The target is a GNAT family N-acetyltransferase from Streptosporangiaceae.

Target sequence: MRRVVCNGERLGLRDVTEADVTALHTIYSHPAAVQHAPFAPRSLQEVTGLVEEAMEAAAAEPRRLYVLAVVDAGRRDVIGVARLRIEADLPHSAEIGFGLHPDQWGRGIGTDLVRLLLSFGFKQLGLHRIWGARSPANLPAQLAMLTAGMVEEGRIRHHLHTPNGWRDSIVHSAIEGEWTER

Starting minibinder sequence: MDYEEFKEKFVALLARKGEVMLFNGELKTVDEWTDEQVEAMVSEFWDYFTPDGKFDEEKWERYKKKTER

Structure prediction before any mutation:
């Protein structure tokens, strides 16, 4: 299956398209939305480039990068972005990342998103291990990942060089067979 | 443990780590958060530690241990 369609109760995941650039830009350019990201707020041109790269990756064989629009289940508005990258030398392991428009925060949506990504990775992609790294200060992401059933497993010292200097990351993971959807 | 005791201990844990968090574009340590910001964060974590309405002491102790590393 070349195109991703994955639906939960409140959210859906689908491949990004060029039609999503404007909505994704509202997220990537928002200082609050990218505050814990290893990059500065992005311009419309940068987001256009990211979507083009995502679409090229979606056409690759084997496909290793999934950049997905997070959509509201009812109106289908784009409310976030999710990423799953299968590790090049570890084909049963993938890293996830996600972001929601700030208007969606505080509603349990982040937890739902992580659950949907894990379900997608385990059930549709057949992965064994799924992990994500967060800023130590990103408490909303910590909560979302813990509540979705991921285990906080370690700290990577000076993991990323960001606009604010070197940053540690906290790793959360889930293992197929141990993880339950609820 | 009850909610008020959890709140005190959780806030103290965050303060000891000295981590910062952005609220509405402002970088704040936990001692700079408004009461509403503290309550919002604490109540969501409280729900995580009380999934069946009963405080999970083992989960809390595991969280504290990992967070203090």
């Amino acid at each position: 299956m070349r195109r991703v369609v994955c639906n939960g109760e409140r959210l859906g995941l689908r491949d990004v398209t060029e039609a999503d650039v404007t909505a994704l830009h509202t997220i990537y350019s928002h200082p609050a939305a990218v505050q814990h990201a290893p990059f500065a707020p992005r311009s419309l041109q940068e987001v256009t480039g990211l979507v083009e790269e995502a679409m090229e990756a979606a056409a690759a064989e084997p496909r290793r990068l999934y950049v997905l629009a997070v959509v509201d289940a009812g109106r289908r508005d784009v409310i976030g972005v999710a990423r799953l990258r299968i590790e090049a030398d570890l084909p049963h392991s993938a890293e996830i990342g996600f972001g929601l428009h700030p208007d969606q925060w505080g509603r349990g949506i982040g937890t739902d998103l992580v659950r949907l990504l894990l379900s997608f990775g385990f059930k549709q992609l057949g992965l064994h291990r799924i992990w994500g790294a967060r800023s130590p200060a990103n408490l909303p992401a910590q909560l979302a990942m813990l509540t979705a059933g991921m285990v906080e497993e370690g700290r990577i010292r000076h993991h990323l060089h960001t606009p604010n200097g070197w940053r540690d990351s906290i790793v959360h993971s889930a293992i197929e067979g141990e993880w339950t959807e609820r | 443990m009850d909610y008020e005791e959890f709140k005190e201990k959780f806030v103290a844990l965050l303060a000891r780590k000295g981590e910062v968090m952005l609220f509405n574009g402002e970088l704040k340590t936990v001692d700079e958060w408004t009461d509403e910001q503290v309550e919002a964060m604490v109540s969501e974590f409280w729900d995580y530690f009380t999934p069946d309405g009963k405080f999970d002491e083992e989960k809390w102790e595991r969280y504290k241990k990992k967070t203090e590393r």

All structures described here, and every gain, loss or lack of change in binding, were computed rather than measured.

The first candidate carried L13F, and the modelled interaction became weaker. Binder L13, in helix 1, had made no steady contact with the target, yet with phenylalanine there the binder had no reliable placement. No lost contact accounts for this, although the larger ring may have disturbed the binder's own packing. The starting design remained the current lead.

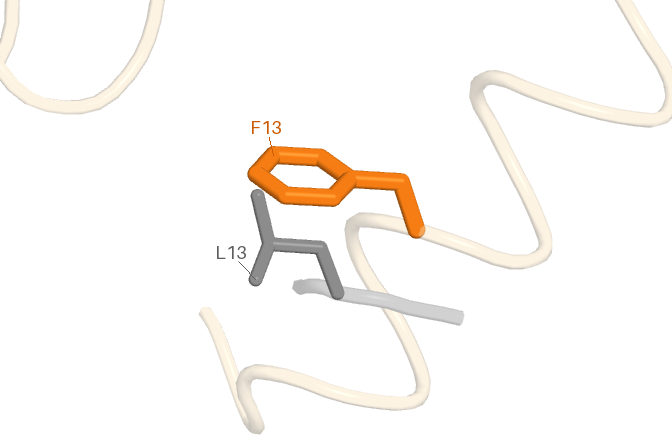
L13F overlaid on the earlier pose, with the old side chain gray, the new one orange, and no target residue (blue in the close-ups) near enough to be drawn. These views use one predicted model apiece and draw its polar contacts as dashes; some don't hold up in repeat predictions, and the text doesn't count them.

F45H+R69N was predicted to be deleterious and was discarded. Binder F45, in helix 2, had packed against target L143, whereas R69, at the binder's C-terminus, had no consistent partner. The candidate could not be positioned with confidence. Placing a polar histidine against a leucine was the likelier cause, though the two substitutions were made together.

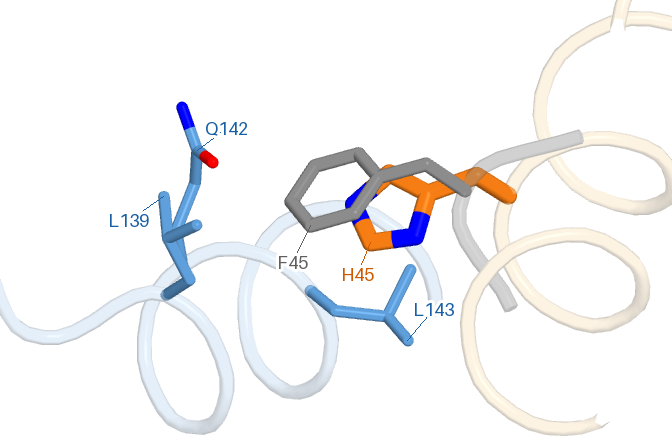
F45H with target residues L139, Q142 and L143.

R69Q alone was predicted to be neutral and was not retained. Neither arginine nor glutamine engaged the target steadily, suggesting that the terminal positive charge contributed little.

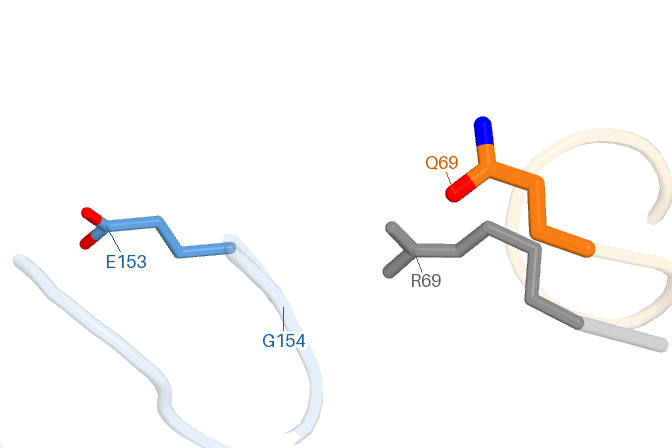
R69Q with target residues E153 and G154.

With L22K+F45V, the modelled interaction weakened and the current lead stood. Binder L22, in strand 1, had rested against target Q35, and F45 against target L143, but no dependable binding arrangement emerged after the change. Valine is hydrophobic but has much less reach than phenylalanine, while lysine added a charge at a packing position. Either could have been responsible.

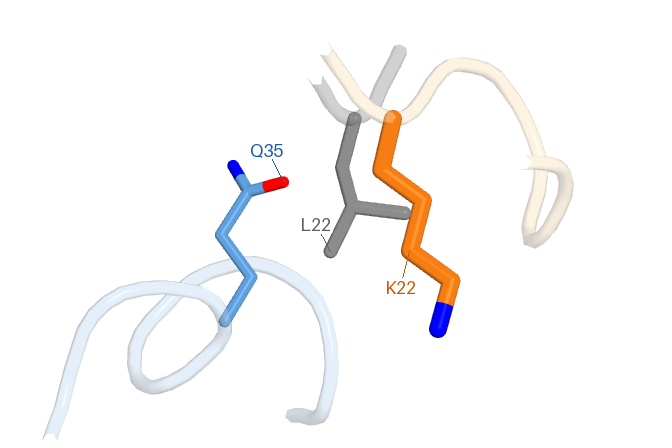
L22K beside target Q35, overlaid on the earlier pose.

E19K+L22P+Y63D also proved deleterious in the prediction and was dropped. The binder's loop residue E19 had only grazed target P136, and L22 had packed on target Q35. Binder Y63, in helix 3, had hydrogen-bonded to target Q142 while packing against it and L146. The candidate's position was uncertain. Proline removes a backbone hydrogen-bond donor and often disrupts strands, and aspartate cannot replace an aromatic surface, so there was more than one plausible cause.

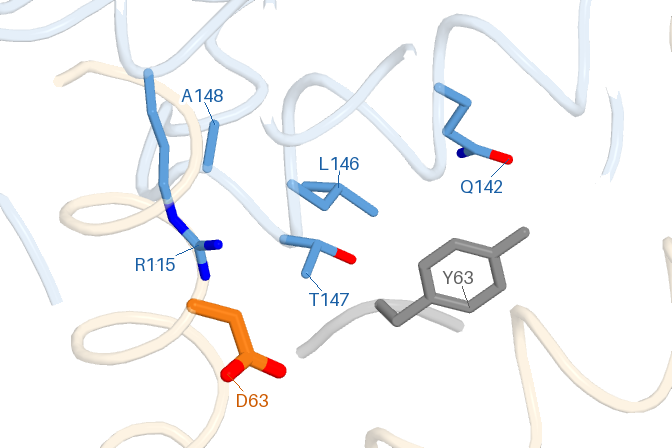
Y63D overlaid on the earlier pose, with target residues including Q142, L146 and T147.

The candidate E44F+Y63K gave a weaker modelled interaction and was set aside. Binder E44, in helix 2, had packed on target L143, and Y63 on target Q142 and L146. Although phenylalanine might seem a natural partner for leucine, the complex was no longer well defined. The ring may have fitted poorly, or lysine may have been a poor replacement for the tyrosine.

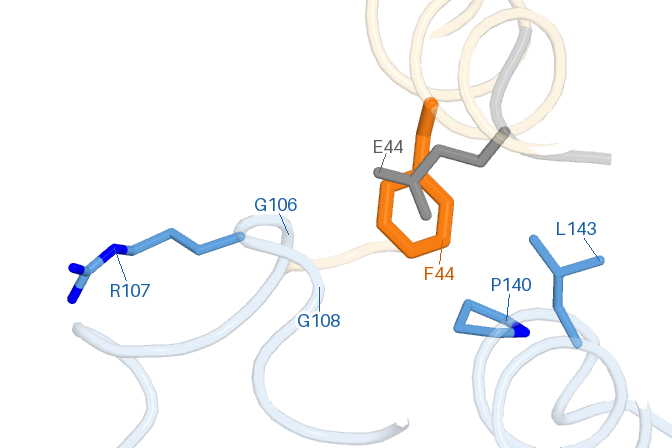
E44F with target residues including G106, P140 and L143.

L22I+E44F was predicted to be deleterious, leaving the starting design in place. The original side chains had contacted target Q35 and L143, respectively, and again no trustworthy pose was found. Two setbacks involving E44F cast suspicion on it without isolating it, since even isoleucine, which branches closer to the backbone than leucine, can alter packing.

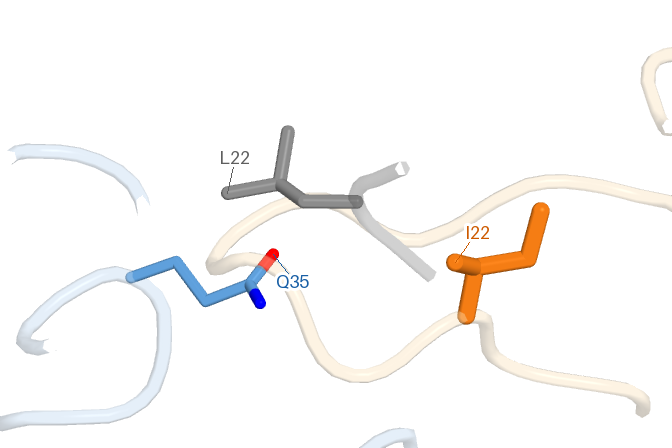
L22I beside target Q35, overlaid on the earlier pose.

F45W made the modelled interaction much stronger and became the current lead. Where phenylalanine had packed only on target L143, tryptophan reached L139, Q142, L143 and L146, all in one target helix. Its broad indole ring appeared well suited to this leucine-rich face.

The binder also shifted. Its V20 gained packing on target L139, while its M21 left target L139 and P140, packed on H36 and formed a backbone-to-backbone hydrogen bond with A137. Binder L22 lost its contact with target Q35. The predicted gain therefore probably reflected both the larger ring and the reseating of strand 1.

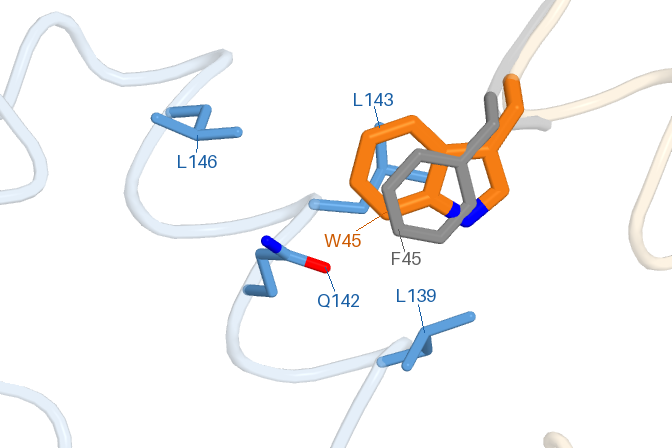
F45W with target residues L139, Q142, L143 and L146.

M41A was predicted to be strongly deleterious and was rejected. Binder M41, one helical turn from W45, had packed on target L139, and with alanine the binder no longer settled into a reliable position. The long, flexible methionine probably filled space against that leucine which a methyl group could not, and may also have supported the binder's core.

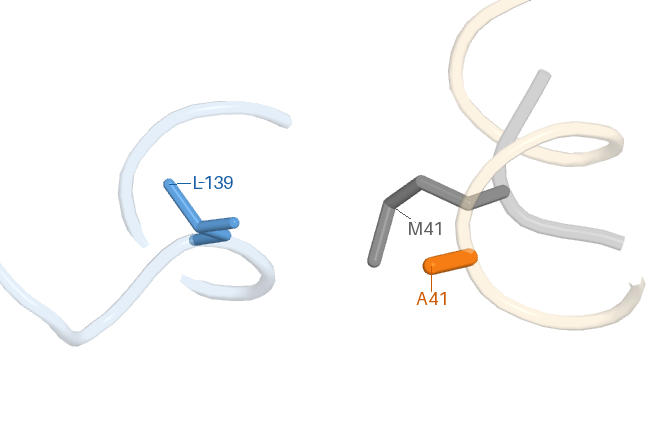
M41A beside target L139.

T67N left the modelled interaction essentially unchanged and was not carried forward. Binder T67, in helix 3, had lacked a steady contact, whereas asparagine hydrogen-bonded to target Q142. Elsewhere, binder L27 lost its packing on target H36. The changes may have offset each other, and an exposed hydrogen bond often adds little because it replaces bonds to water.

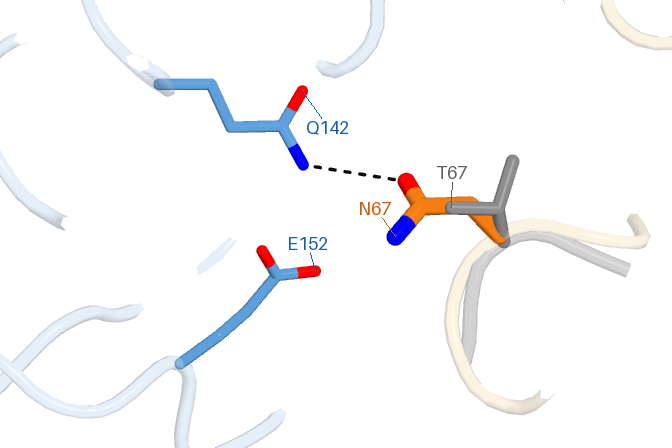
T67N with target residues Q142 and E152.

For E44I+W45S, the modelled interaction was far weaker, and the current lead was kept. Isoleucine packed on target G106 and L143, where glutamate had by then only brushed L143. Binder M21 and F23 also gained contacts with target A137 and W105, respectively. Serine, however, retained only target L143 from the tryptophan's partners, giving up L139, Q142 and L146. Given the effect of F45W alone, losing the ring most likely outweighed the added peripheral packing.

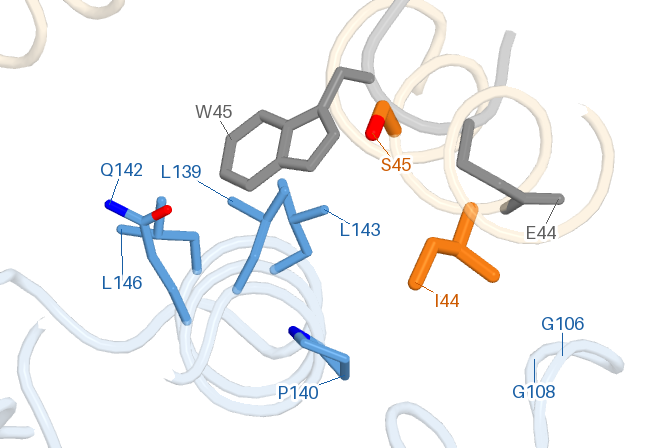
E44I+W45S with target residues including G106, L139, Q142, L143 and L146.

R16K+M21Q was predicted to be beneficial and became the current lead. Position 16, in binder helix 1, had no steady target contact with either side chain. At position 21, glutamine preserved the backbone hydrogen bond to target A137 and the packing on N138, added packing on P140, and hydrogen-bonded to H36, which methionine had merely packed against. An amide of similar length plausibly suited this partly polar site better, although M21Q was not tested alone.

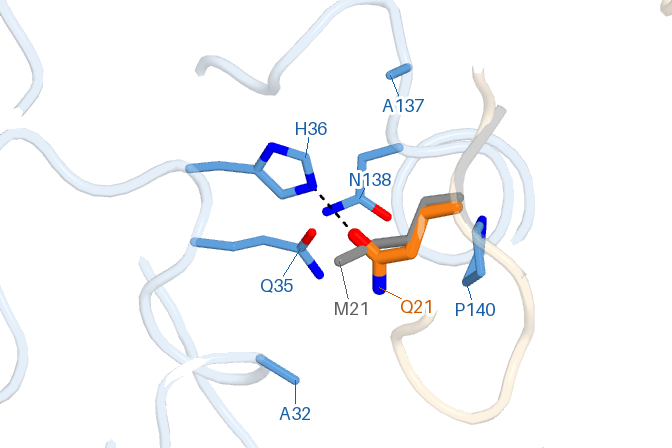
M21Q with target residues including H36, A137, N138 and P140.

Q21L+G25L+Y63L sharply weakened the modelled interaction and was discarded. Binder L21 kept the backbone bond to target A137 but lost the hydrogen bond to H36 and the packing on P140. In binder strand 2, G25 had made a backbone hydrogen bond to target Q35; leucine instead packed on target A32, H36 and P102. Binder L63 scarcely reached target Q142, to which tyrosine had hydrogen-bonded. Even with new packing between binder K17 and target L139, the added hydrophobic contact apparently could not replace the lost polar interactions.

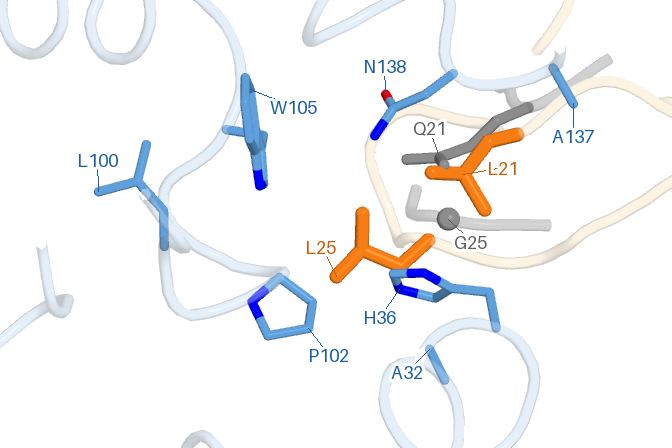
Q21L+G25L with target residues including A32, H36, P102, A137 and N138.

The predicted effect of A40Q+R69Q was neutral, so the current lead did not change. In binder helix 2, glutamine just touched target G106, where alanine had made no steady contact, and position 69 remained unengaged. Binder Q21 gained some packing on target H36, but these marginal additions seemed to matter little.

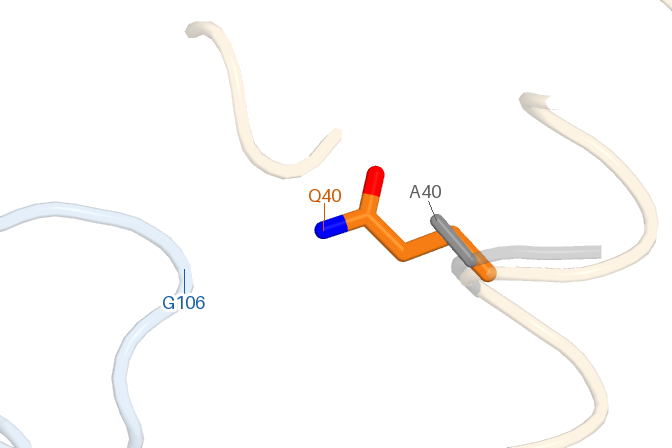
A40Q beside target G106.

With V20L+Y63W+K66L, the modelled interaction grew stronger, and this candidate became the current lead. In strand 1, the longer L20 kept valine's contact with target L139 and extended to A137. Binder W63, whose indole NH is a donor, maintained a hydrogen bond to target Q142, though without tyrosine's packing there. In helix 3, L66 packed on target E152, replacing lysine's hydrogen bond to that residue's backbone.

Elsewhere, binder F23 gained packing on target L143, T67 hydrogen-bonded to target Q142, and W45 lost target L139. Better coverage by L20 was a reasonable explanation, but no single substitution could be credited.

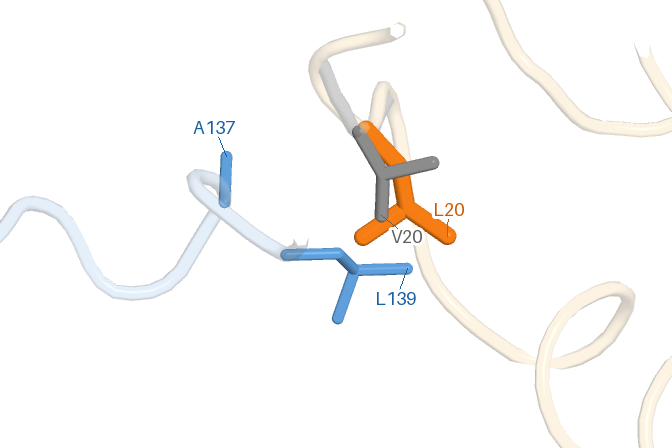
V20L with target residues A137 and L139.

Y48K+W63N+L66K was predicted to be highly deleterious and was not kept. Binder Y48, in helix 2, had covered target L143, L146 and T147, W63 had bonded to target Q142, and L66 had packed on target E152. The candidate had no convincing binding mode. Because earlier leads had accommodated K66, removal of the two aromatic side chains was the likelier cause, particularly as it brought a charge toward the target's leucines.

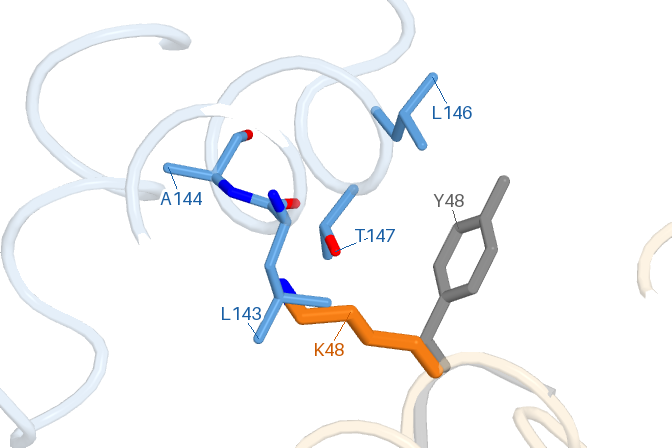
Y48K overlaid on the earlier pose, with target residues L143, A144, L146 and T147.

F23L+L66A strengthened the modelled interaction and was adopted. The binder's loop residue F23 had packed on target G106, P140 and L143, whereas leucine only lightly touched W105, G106 and P140. Alanine at position 66 still packed on target E152. The contacts did not explain the improvement, though smaller side chains may have eased crowding.

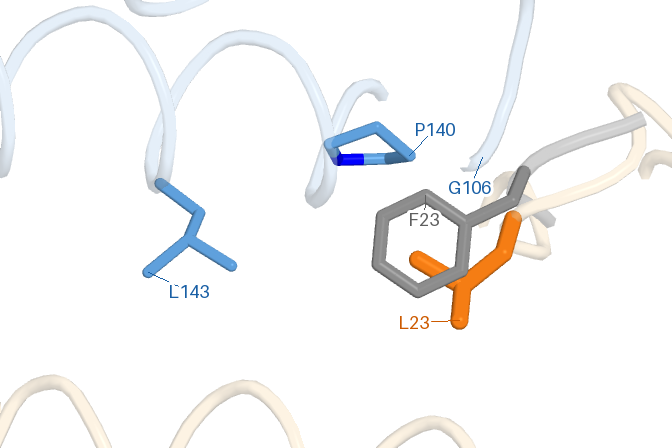
F23L with target residues G106, P140 and L143.

That candidate was the best design overall, with a confidently modelled interface and a far stronger predicted interaction than the starting design. It carried R16K+V20L+M21Q+F23L+F45W+Y63W+K66A.

Final sequence: MDYEEFKEKFVALLAKKGELQLLNGELKTVDEWTDEQVEAMVSEWWDYFTPDGKFDEEKWERWKKATER

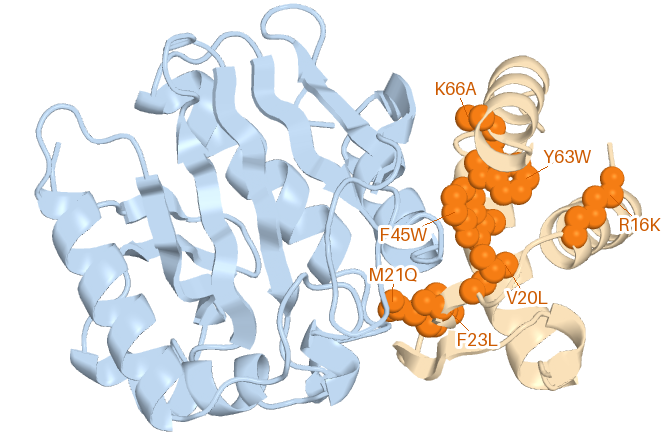
The final complex, with the target pale blue, the binder pale orange and the side chains that differ from the start shown as orange spheres.

Against this target, the predictions favored broad hydrophobic coverage of the helical face bearing L139, L143 and L146. Binder L14, L20 and M41 surrounded target L139, while the large aromatic W45 and Y48 covered target L143 and L146. Single substitutions gave the firmest support to tryptophan at position 45 and to methionine over alanine at position 41.

Around that patch, the favored designs matched the target's polar groups. Binder Q21 bonded to target H36 and, through its backbone, to A137, while G25 made a backbone bond to target Q35. An aromatic hydrogen-bond donor at binder position 63, joined by T67, engaged target Q142. Alanine sufficed at binder position 66, leucine was accommodated at 23, and changes at 40 and 69 offered no predicted benefit.

The predictions argued against phenylalanine at binder position 13 and against shortening M41. On the less direct evidence of combined substitutions, they also disfavored phenylalanine at 44, small or charged replacements for the aromatics at 45, 48 and 63, and trading the hydrogen bonds around the patch for extra hydrophobic bulk.